# Interface edits in an antibody Fv against a STAS domain protein

The binder, an antibody Fv, covered a helix of a STAS domain-containing protein from Thermomonosporaceae, along with the following loop and strand and part of a second helix. This surface mixed nonpolar patches with charged side chains.

Target sequence: MGSVTPLILEPLAGRPGLKVAGEINVSNRTAWTGTLEQLARSEPEIHLEMSGLRMVDAGGAAAVAVTAQRLTPRGRVVLHDPPPALCRILDLLWPEAAGIEVTGR

Starting design: VH: EVQLVESGGGLVQPGGSLRLSCATSGFTFSDASFSWVRQPPGKALEWLGFIYRKVFFYTTEYSASVKGRFSISRDNSQSILYLQMNTLRAEDSATYYCARRFNPEKEKEYWGQGTSVTVSS VL: DIVMTQSPSSLAVSAGEKVTMSCKSSQSVFLGGMPINLLAWYQQKPGQSPKLLIYWASNRASGVPDRFTGSGSGTDFTLTINGVQAEDLAVYYCKQDYKGQTFGGGTKLELK

The two are predicted to dock like this:
């Protein structure tokens, strides 16, 4: 029995980035990727507050990695309290990628 | 040239402790994640645990078989990985390897040569 | 834990023959969102450390000869050696990296 958990993206107050909650999966990949791309066009440092993110697949993790690569060397993506699954996927698939910072541990 | 070299193996009594070292060179140590793997004589490889790189706060994971008895740490200033083994048992006798996590961009995985541990009275 | 079961435990072949060996996982190791199976194959010769042959089920690692082919998806995986050579005598291990890491029990390849 499956359930649908929406992806919730809200702008952060006081800095460029998003509060991210729910699930990142194939049904919302385009919205997720597009939002990150839009931020990366205008912001050198992107903050993602992820304490409410319950699930992320490899495609969702790829969007983070690609965004970070685009921002280097002058910028980065900062992950606040990311789910362990995201960290594992990033380490498995992009073990030496630049431009990702993790905080909140 | 990337190198990993284990040391610190030897003979130890049951219930004892031993710390293994993995000296590394040829890459930026703080940007790498590592595993410890063992192989008892004539038997299969067994993963023991993992330590993440700097960006993930060097957190660790352990197999159920060693959790609570073994701990993985790293000295990022000296580029040395450690395996602390406590409450050793006869079944911990094995060759112990360190390995740097696979990098799909380079299509390579680096292992040390191994160091032998024998737990015996 | 994900259990990895390899078969056969050993086999003997003549030089030049085609060899297949099996690795089955107790759970899928397919990483959703990308078509990646977190399954690797290793070769270990006597007295040596393991050497990565195949990553993500079907990709040859750097320097691995074309005679080595990995295949499969989900829970069922195969390593094929097309035209076995003397230097291929080893024990072959599969490993999953989906949830922790687990090696299979190995398949020993011998020459007749």
């Amino acid at each position: 029995m499956g359930s649908v958990t929406p992806l919730i993206l809200e702008p952060l107050a006081g800095r460029p980035g998003l509060k991210v909650a729910g699930e990142i999966n194939v049904s919302n990949r385009t919205a997720w990727t597009g939002t990150l791309e839009q931020l990366a066009r205008s912001e050198p440092e992107i903050h993602l507050e992820m304490s409410g993110l319950r699930m992320v697949d490899a495609g969702g993790a790829a969007a983070v990695a690609v965004t970070a690569q685009r921002l280097t060397p002058r910028g980065r993506v900062v992950l606040h309290d990311p789910p362990p699954a995201l960290c594992r996927i990033l380490d498995l698939l992009w073990p030496e990628a630049a431009g990702i910072e993790v905080t909140g541990r | 040239e990337v190198q990993l070299v284990e040391s610190g193996g030897g003979l130890v009594q049951p219930g004892g402790s031993l710390r293994l070292s993995c000296a590394t060179s040829g890459f930026t140590f703080s940007d790498a994640s590592f595993s410890w793997v063992r192989q008892p004589p004539g038997k299969a490889l067994e993963w023991l645990g993992f330590i993440y790189r700097k960006v993930f706060f060097y957190t660790t994971e352990y197999s159920a078989s060693v959790k609570g008895r073994f701990s993985i740490s790293r000295d990022n200033s000296q580029s040395i990985l450690y395996l602390q083994m406590n409450t050793l048992r006869a079944e911990d006798s094995a060759t112990y390897y360190c390995a740097r996590r696979f990098n799909p961009e380079k299509e390579k995985e680096y292992w040390g040569q191994g160091t032998s541990v024998t737990v015996s009275s | 834990d994900i259990v990895m079961t390899q078969s056969p435990s050993s086999l003997a072949v003549s030089a030049g023959e085609k060899v297949t060996m099996s690795c089955k996982s107790s759970q899928s190791v397919f990483l959703g969102g990308m078509p990646i199976n977190l399954l690797a194959w290793y070769q270990q010769k006597p007295g040596q450390s393991p050497k990565l042959l195949i990553y993500w089920a079907s990709n040859r690692a750097s320097g691995v000869p074309d005679r080595f082919t990995g295949s499969g998806s989900g829970t069922d995986f195969t390593l094929t050696i097309n035209g076995v050579q003397a230097e291929d005598l080893a024990v072959y291990y599969c490993k999953q990296d989906y949830k922790g890491q687990t090696f299979g029990g190995g398949t020993k390849l011998e020459l007749k």

All structures and outcomes came from a prediction model and its scoring of the interface, and none was confirmed by experiment. Binder residues are marked VH or VL and numbered sequentially along each chain; all other residues belong to the target.

## Step 1: aspartate in place of VH Asn103

VH Asn103, in CDR-H3, rested against target Pro95 and hydrogen-bonded to Glu96. Aspartate was predicted to weaken binding, and the starting design was retained. The variant could not be placed reliably on the target, possibly because its new carboxylate repelled Glu96.

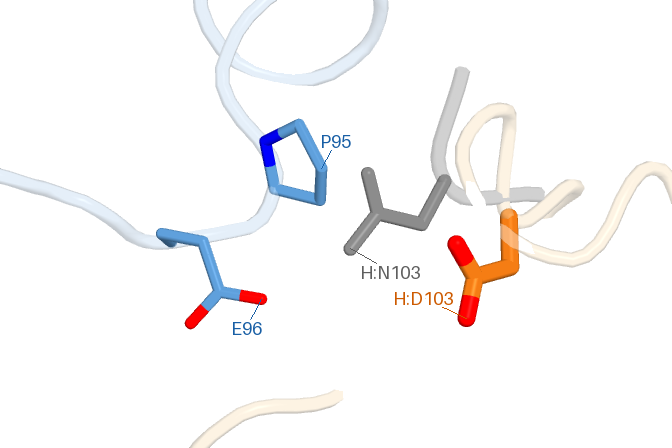
Aspartate (orange) in place of VH Asn103 (gray), with target Pro95 and Glu96 in blue. Here and below, any dashes link polar atoms that lie close in one sampled model; some don't hold up in repeat predictions, and the text doesn't count them.

## Step 2: tryptophan in place of VH Tyr52

In CDR-H2, VH Tyr52 lay against target Asp91. Tryptophan was computed to be unfavorable and was dropped. No dependable binding mode emerged; the larger indole may have crowded the helix.

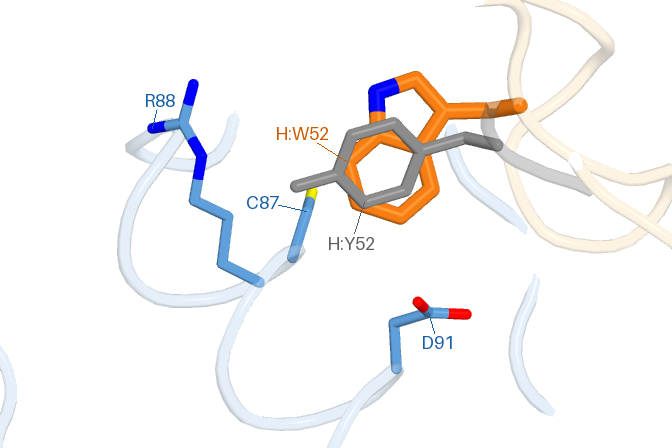
Tryptophan in place of VH Tyr52, with target Cys87, Arg88 and Asp91.

## Step 3: glutamate in place of VL Gly32 and leucine in place of VL Met34

Both positions lay in CDR-L1. VL Gly32 shared a backbone hydrogen bond with target Ala58, while VL Met34 touched Ala58 and Trp94. The variant was expected to be a much stronger binder and became the best design so far.

Glutamate preserved the backbone bond, leucine touched only Ala58, and VH Glu61 lost its salt bridge to Arg88. These contacts did not explain the gain. Replacing a flexible glycine may have steadied the loop, but this step did not separate the two edits.

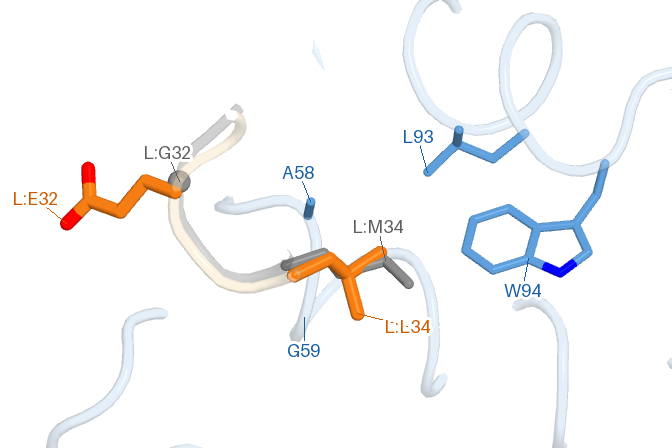
Glutamate and leucine in place of VL Gly32 and VL Met34, with target Ala58, Gly59, Leu93 and Trp94.

## Step 4: histidine in place of VH Tyr52

VH Tyr52 now contacted target Arg88 as well as Asp91. Histidine was expected to reduce affinity sharply and was not kept. It touched and hydrogen-bonded to Asp91 but no longer reached Arg88, which also lost its bond to the backbone of VL Gly100. The new polar contact apparently could not offset the looser hold on Arg88.

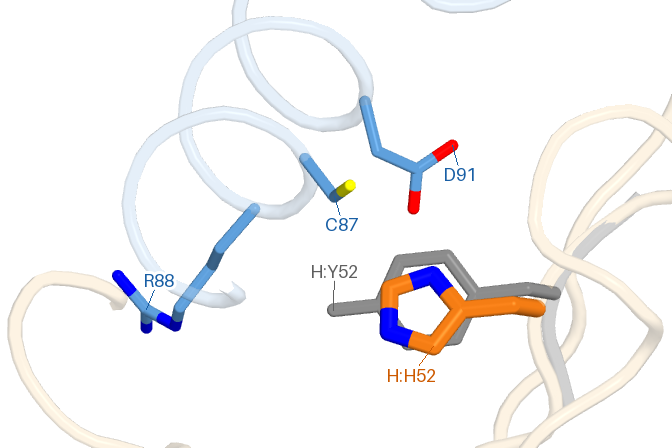
Histidine in place of VH Tyr52, with target Cys87, Arg88 and Asp91.

## Step 5: aspartate in place of VH Asn103, with the edited VL

VH Asn103 still met target Pro95 and hydrogen-bonded to Glu96. This time aspartate was far inferior by the score to the best design so far, and it was discarded. The complex was again uncertain, consistent with a penalty for turning a hydrogen-bond donor into an acid beside Glu96.

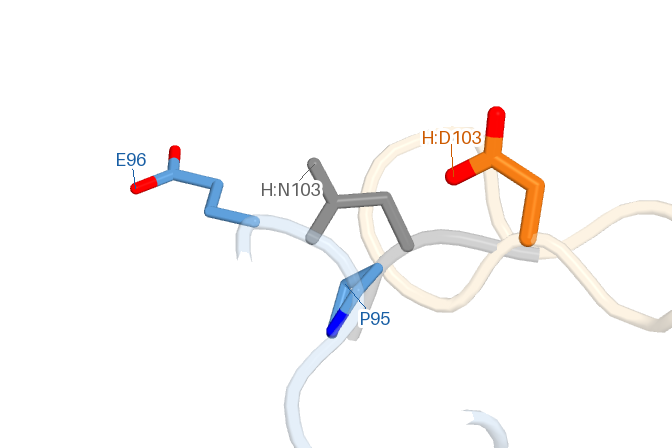
Aspartate in place of VH Asn103, with target Pro95 and Glu96.

## Step 6: leucine in place of VH Tyr52

This edit removed the aromatic ring that lay against target Arg88 and Asp91. Predicted binding was essentially unchanged, and tyrosine stayed.

Leucine contacted Cys87 and Asp91, while VH Phe50 reached Arg88, VH Thr59 reached Pro84 and VL Tyr98 reached Ala58. However, VH Arg100 lost its salt bridge to Glu96, VH Arg101 left Leu92, and VL Glu32 lost its backbone bond to Ala58. Gains and losses plausibly cancelled.

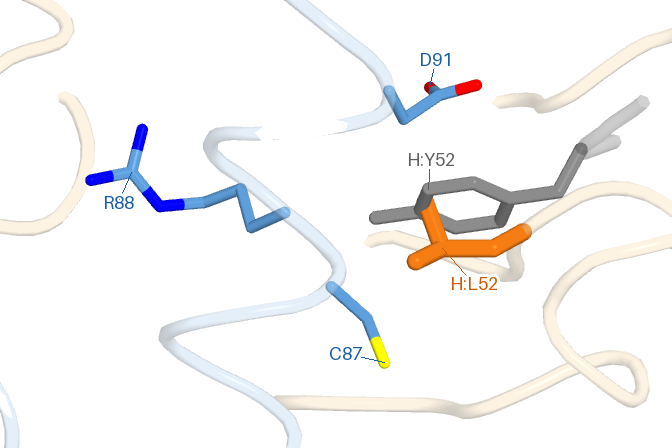
Leucine in place of VH Tyr52, with target Cys87, Arg88 and Asp91.

## Step 7: lysine in place of VH Phe102 and phenylalanine in place of VL Leu34

VH Phe102, in CDR-H3, only grazed target Pro95, and VL Leu34 rested on Ala58. Together the edits were predicted to weaken binding greatly, so neither was kept.

The binder shifted on the target, with lysine finding no lasting partner and phenylalanine meeting Ala62 and Leu93. CDR-H2 gained some packing, but VH Pro104 left Pro95, and the salt bridges from VH Arg100 to Glu96 and VH Arg101 to Asp91 broke. This disruption of CDR-H3 probably drove the result, and either edit could have caused it.

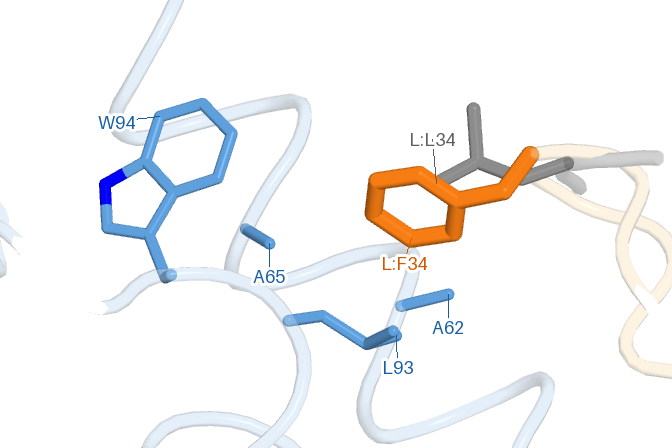
Phenylalanine in place of VL Leu34, with the old binder superposed on the new pose, beside target Ala62, Ala65, Leu93 and Trp94.

## Step 8: isoleucine in place of VL Leu34

VL Leu34, which touched target Ala58, was exchanged for its isomer. The edit was computed to be highly unfavorable, and leucine remained. The model gave no trustworthy arrangement of the complex; branching next to the backbone may have suited this loop poorly.

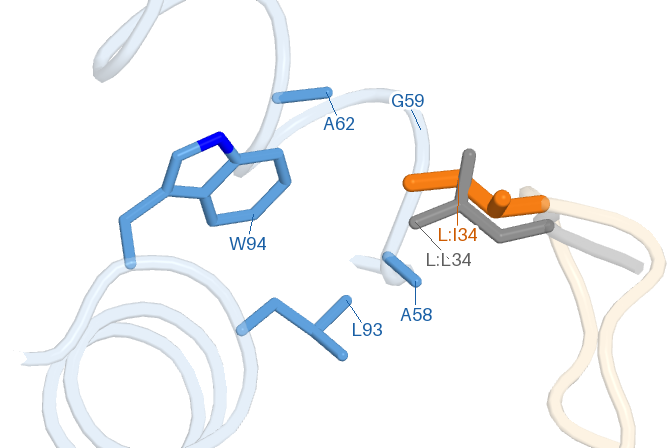
Isoleucine in place of VL Leu34, with target Ala58, Gly59, Ala62, Leu93 and Trp94.

## Step 9: tyrosine in place of VH Phe57 and valine in place of VL Ile36

VH Phe57, in CDR-H2, lay on Val102 and Thr103 of the target strand, and VL Ile36, in CDR-L1, touched Leu93. A much weaker binder was expected from this pair, which was set aside. Its placement was uncertain. The added hydroxyl may have fitted badly, or the shorter valine may have covered Leu93 less well.

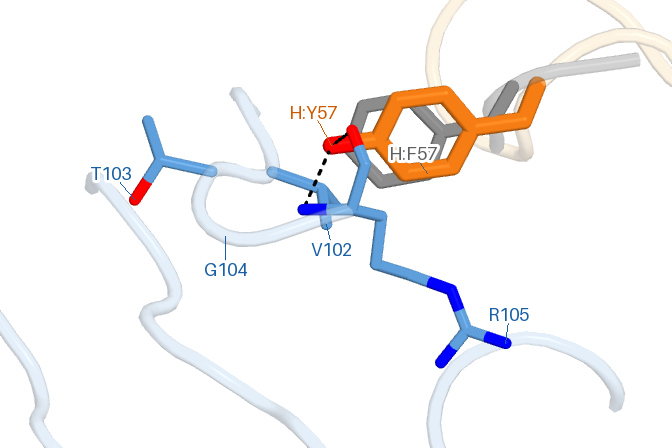
Tyrosine in place of VH Phe57, with target Val102, Thr103, Gly104 and Arg105.

## Step 10: glutamate in place of VH Arg53

VH Arg53, in CDR-H2, formed a salt bridge with target Asp91, lay against Pro95 and hydrogen-bonded to the backbone of Trp94 and Pro95. The charge reversal was expected to reduce affinity severely and was rejected. No reliable complex was obtained. Glutamate presumably repelled Asp91 and could not donate hydrogen bonds to the loop's carbonyls.

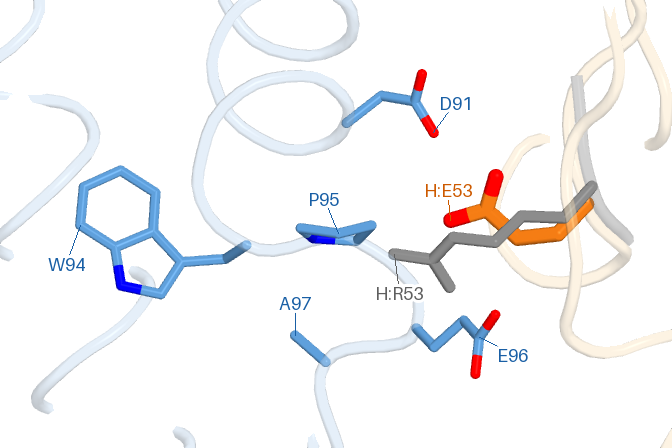
Glutamate in place of VH Arg53, with target Asp91, Trp94, Pro95, Glu96 and Ala97.

## Step 11: glutamate in place of VH Val55 and asparagine in place of VL Leu34

VH Val55, in CDR-H2, brushed target Ile100 and Val102, while VL Leu34 contacted Ala58. By the score this variant was far inferior, and it went no further. Its binding mode was unresolved. Both edits put polar groups beside nonpolar surface, so either could have carried a cost for shedding water.

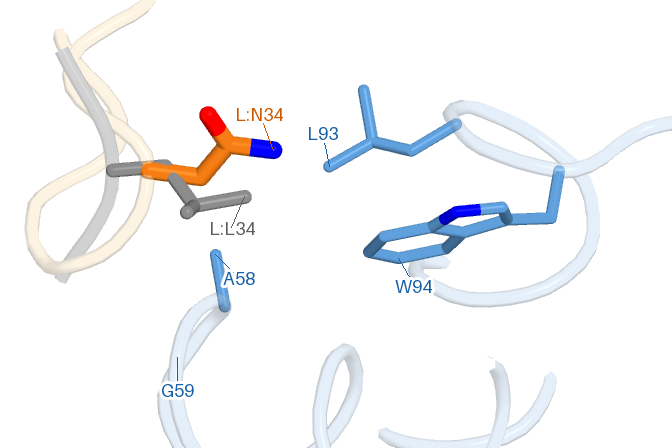
Asparagine in place of VL Leu34, with target Ala58, Gly59, Leu93 and Trp94.

## Step 12: glutamate in place of VH Tyr58

VH Tyr58, in CDR-H2, had no persistent contact with the target. Glutamate was predicted to strengthen binding and joined the best design so far. It had no steady partner either, but VH Arg53 gained a hydrogen bond to the Ala97 backbone and VH Arg101 settled against Asp91. The effect was probably indirect, through loop conformation or overall charge.

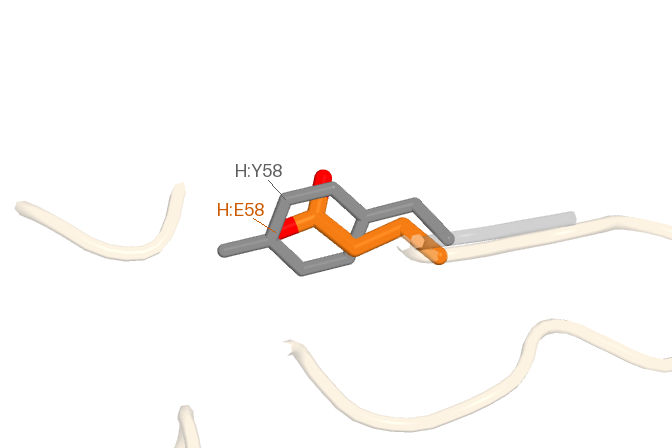
Glutamate in place of VH Tyr58, with no target residue near enough to be drawn.

## Step 13: methionine in place of both VH Phe29 and VL Leu34

VH Phe29, in CDR-H1, made no lasting target contact, and VL Leu34 now touched Ala58 and Gly59. The pair was computed to be about neutral and was not adopted.

VH Met29 also lacked a steady partner, while VL Met34 met Ala58 and Leu93. VH Asn103 recovered a hydrogen bond to Glu96 that had lapsed, but VH Arg53 lost its bond to Ala97 and VH Arg101 left Pro95. The tolerated return of VL Met34 hinted that VL Glu32 mattered more in step 3, although the accompanying VH edit left this uncertain.

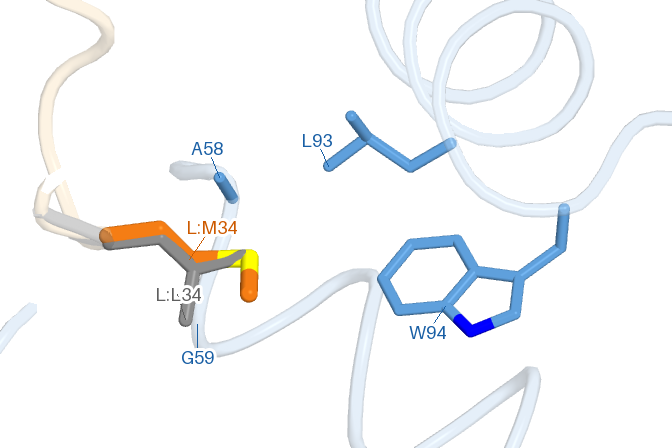
Methionine in place of VL Leu34, with target Ala58, Gly59, Leu93 and Trp94.

## Step 14: histidine in place of VH Phe57

The ring of VH Phe57 still rested on target Val102 and Thr103. Histidine was expected to enhance affinity and was carried forward. It stayed against Val102 and hydrogen-bonded to that residue's backbone, although the Thr103 contact disappeared and VL Leu34 left Gly59. A compact polar ring likely suited the strand by satisfying an exposed backbone group.

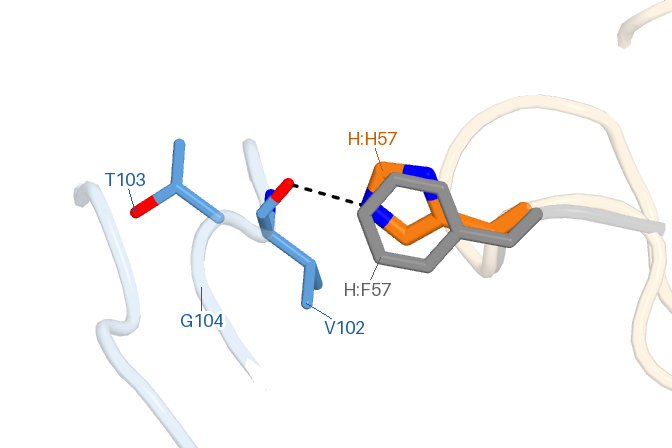
Histidine in place of VH Phe57, with target Val102, Thr103 and Gly104.

## Step 15: glutamate in place of VH Asp31 and isoleucine in place of VH Tyr52

VH Asp31, in CDR-H1, skimmed target Pro95 and Glu96, and VH Tyr52 lay against Arg88 and Asp91. The combination was computed to be strongly unfavorable and was dropped.

Glutamate only grazed Pro95, and isoleucine touched Asp91 alone. VH Glu61 regained its salt bridge to Arg88, but VH Arg101 lost its packing against Asp91. Reduced packing against Arg88 may have contributed, as in step 4, though neither edit was tested alone.

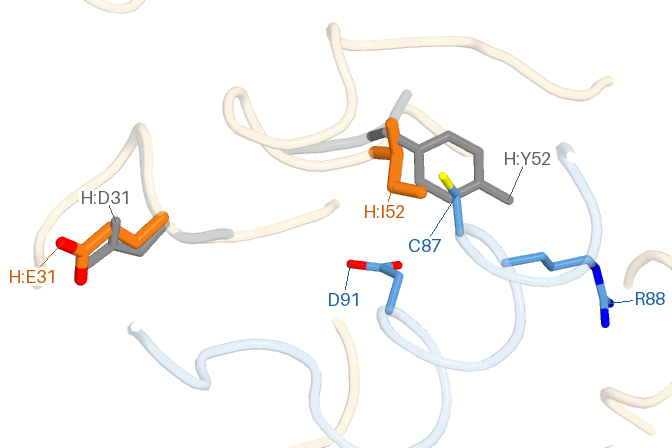
Glutamate and isoleucine in place of VH Asp31 and VH Tyr52, with target Cys87, Arg88 and Asp91.

## Step 16: tyrosine in place of VH Val55

VH Val55 made only glancing contact with target Ile100, Glu101 and Val102. With tyrosine the design was expected to be a weaker binder, so valine was retained.

Tyrosine lay against Glu101 and formed a backbone hydrogen bond with Val102, while VH Tyr52 reached Cys87. However, VH Phe56 traded Asp91 for Ile100, and VH His57 lost its bond to Val102. The larger residue seemed to gain contacts at its neighbors' expense.

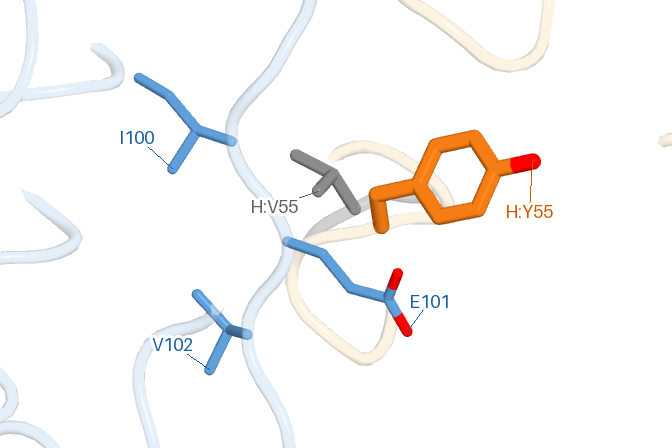
Tyrosine in place of VH Val55, with target Ile100, Glu101 and Val102.

## The final design

The best design overall came from step 14 and carried VH His57, VH Glu58, VL Glu32 and VL Leu34. It was predicted to bind much more strongly than the starting design, and its interface was modelled with confidence.

Final design: VH: EVQLVESGGGLVQPGGSLRLSCATSGFTFSDASFSWVRQPPGKALEWLGFIYRKVFHETTEYSASVKGRFSISRDNSQSILYLQMNTLRAEDSATYYCARRFNPEKEKEYWGQGTSVTVSS VL: DIVMTQSPSSLAVSAGEKVTMSCKSSQSVFLEGLPINLLAWYQQKPGQSPKLLIYWASNRASGVPDRFTGSGSGTDFTLTINGVQAEDLAVYYCKQDYKGQTFGGGTKLELK

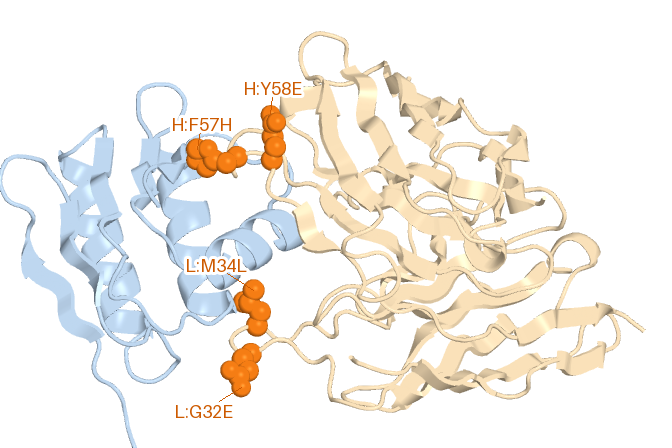
The final complex, with the target in pale blue, the binder in pale orange and side chains that differ from the start as orange spheres.

## What the predictions favored

The modelled interface centered on complementary charges. VH Arg53 and VH Arg101 paired with target Asp91, which also hydrogen-bonded to VH Ser33. VH Arg100 paired with Glu96, while VL Asp97 and the CDR-L3 backbone held Arg88. Nonpolar side chains surrounded these pairs: VH Phe56 covered Cys87, Leu90 and Val102, and VL Leu31, VL Ile36 and VL Trp56 covered Leu93.

The predictions favored tyrosine or leucine at VH 52, arginine at VH 53, the small valine at VH 55, a compact hydrogen-bonding ring at VH 57 and the neutral asparagine at VH 103. Glutamate was favored at VH 58, away from direct contact, and at VL 32 in combination with leucine or methionine at VL 34. They argued against acids facing Asp91 or Glu96, tryptophan or histidine at VH 52, isoleucine at VL 34, and added bulk that displaced existing contacts along the target strand.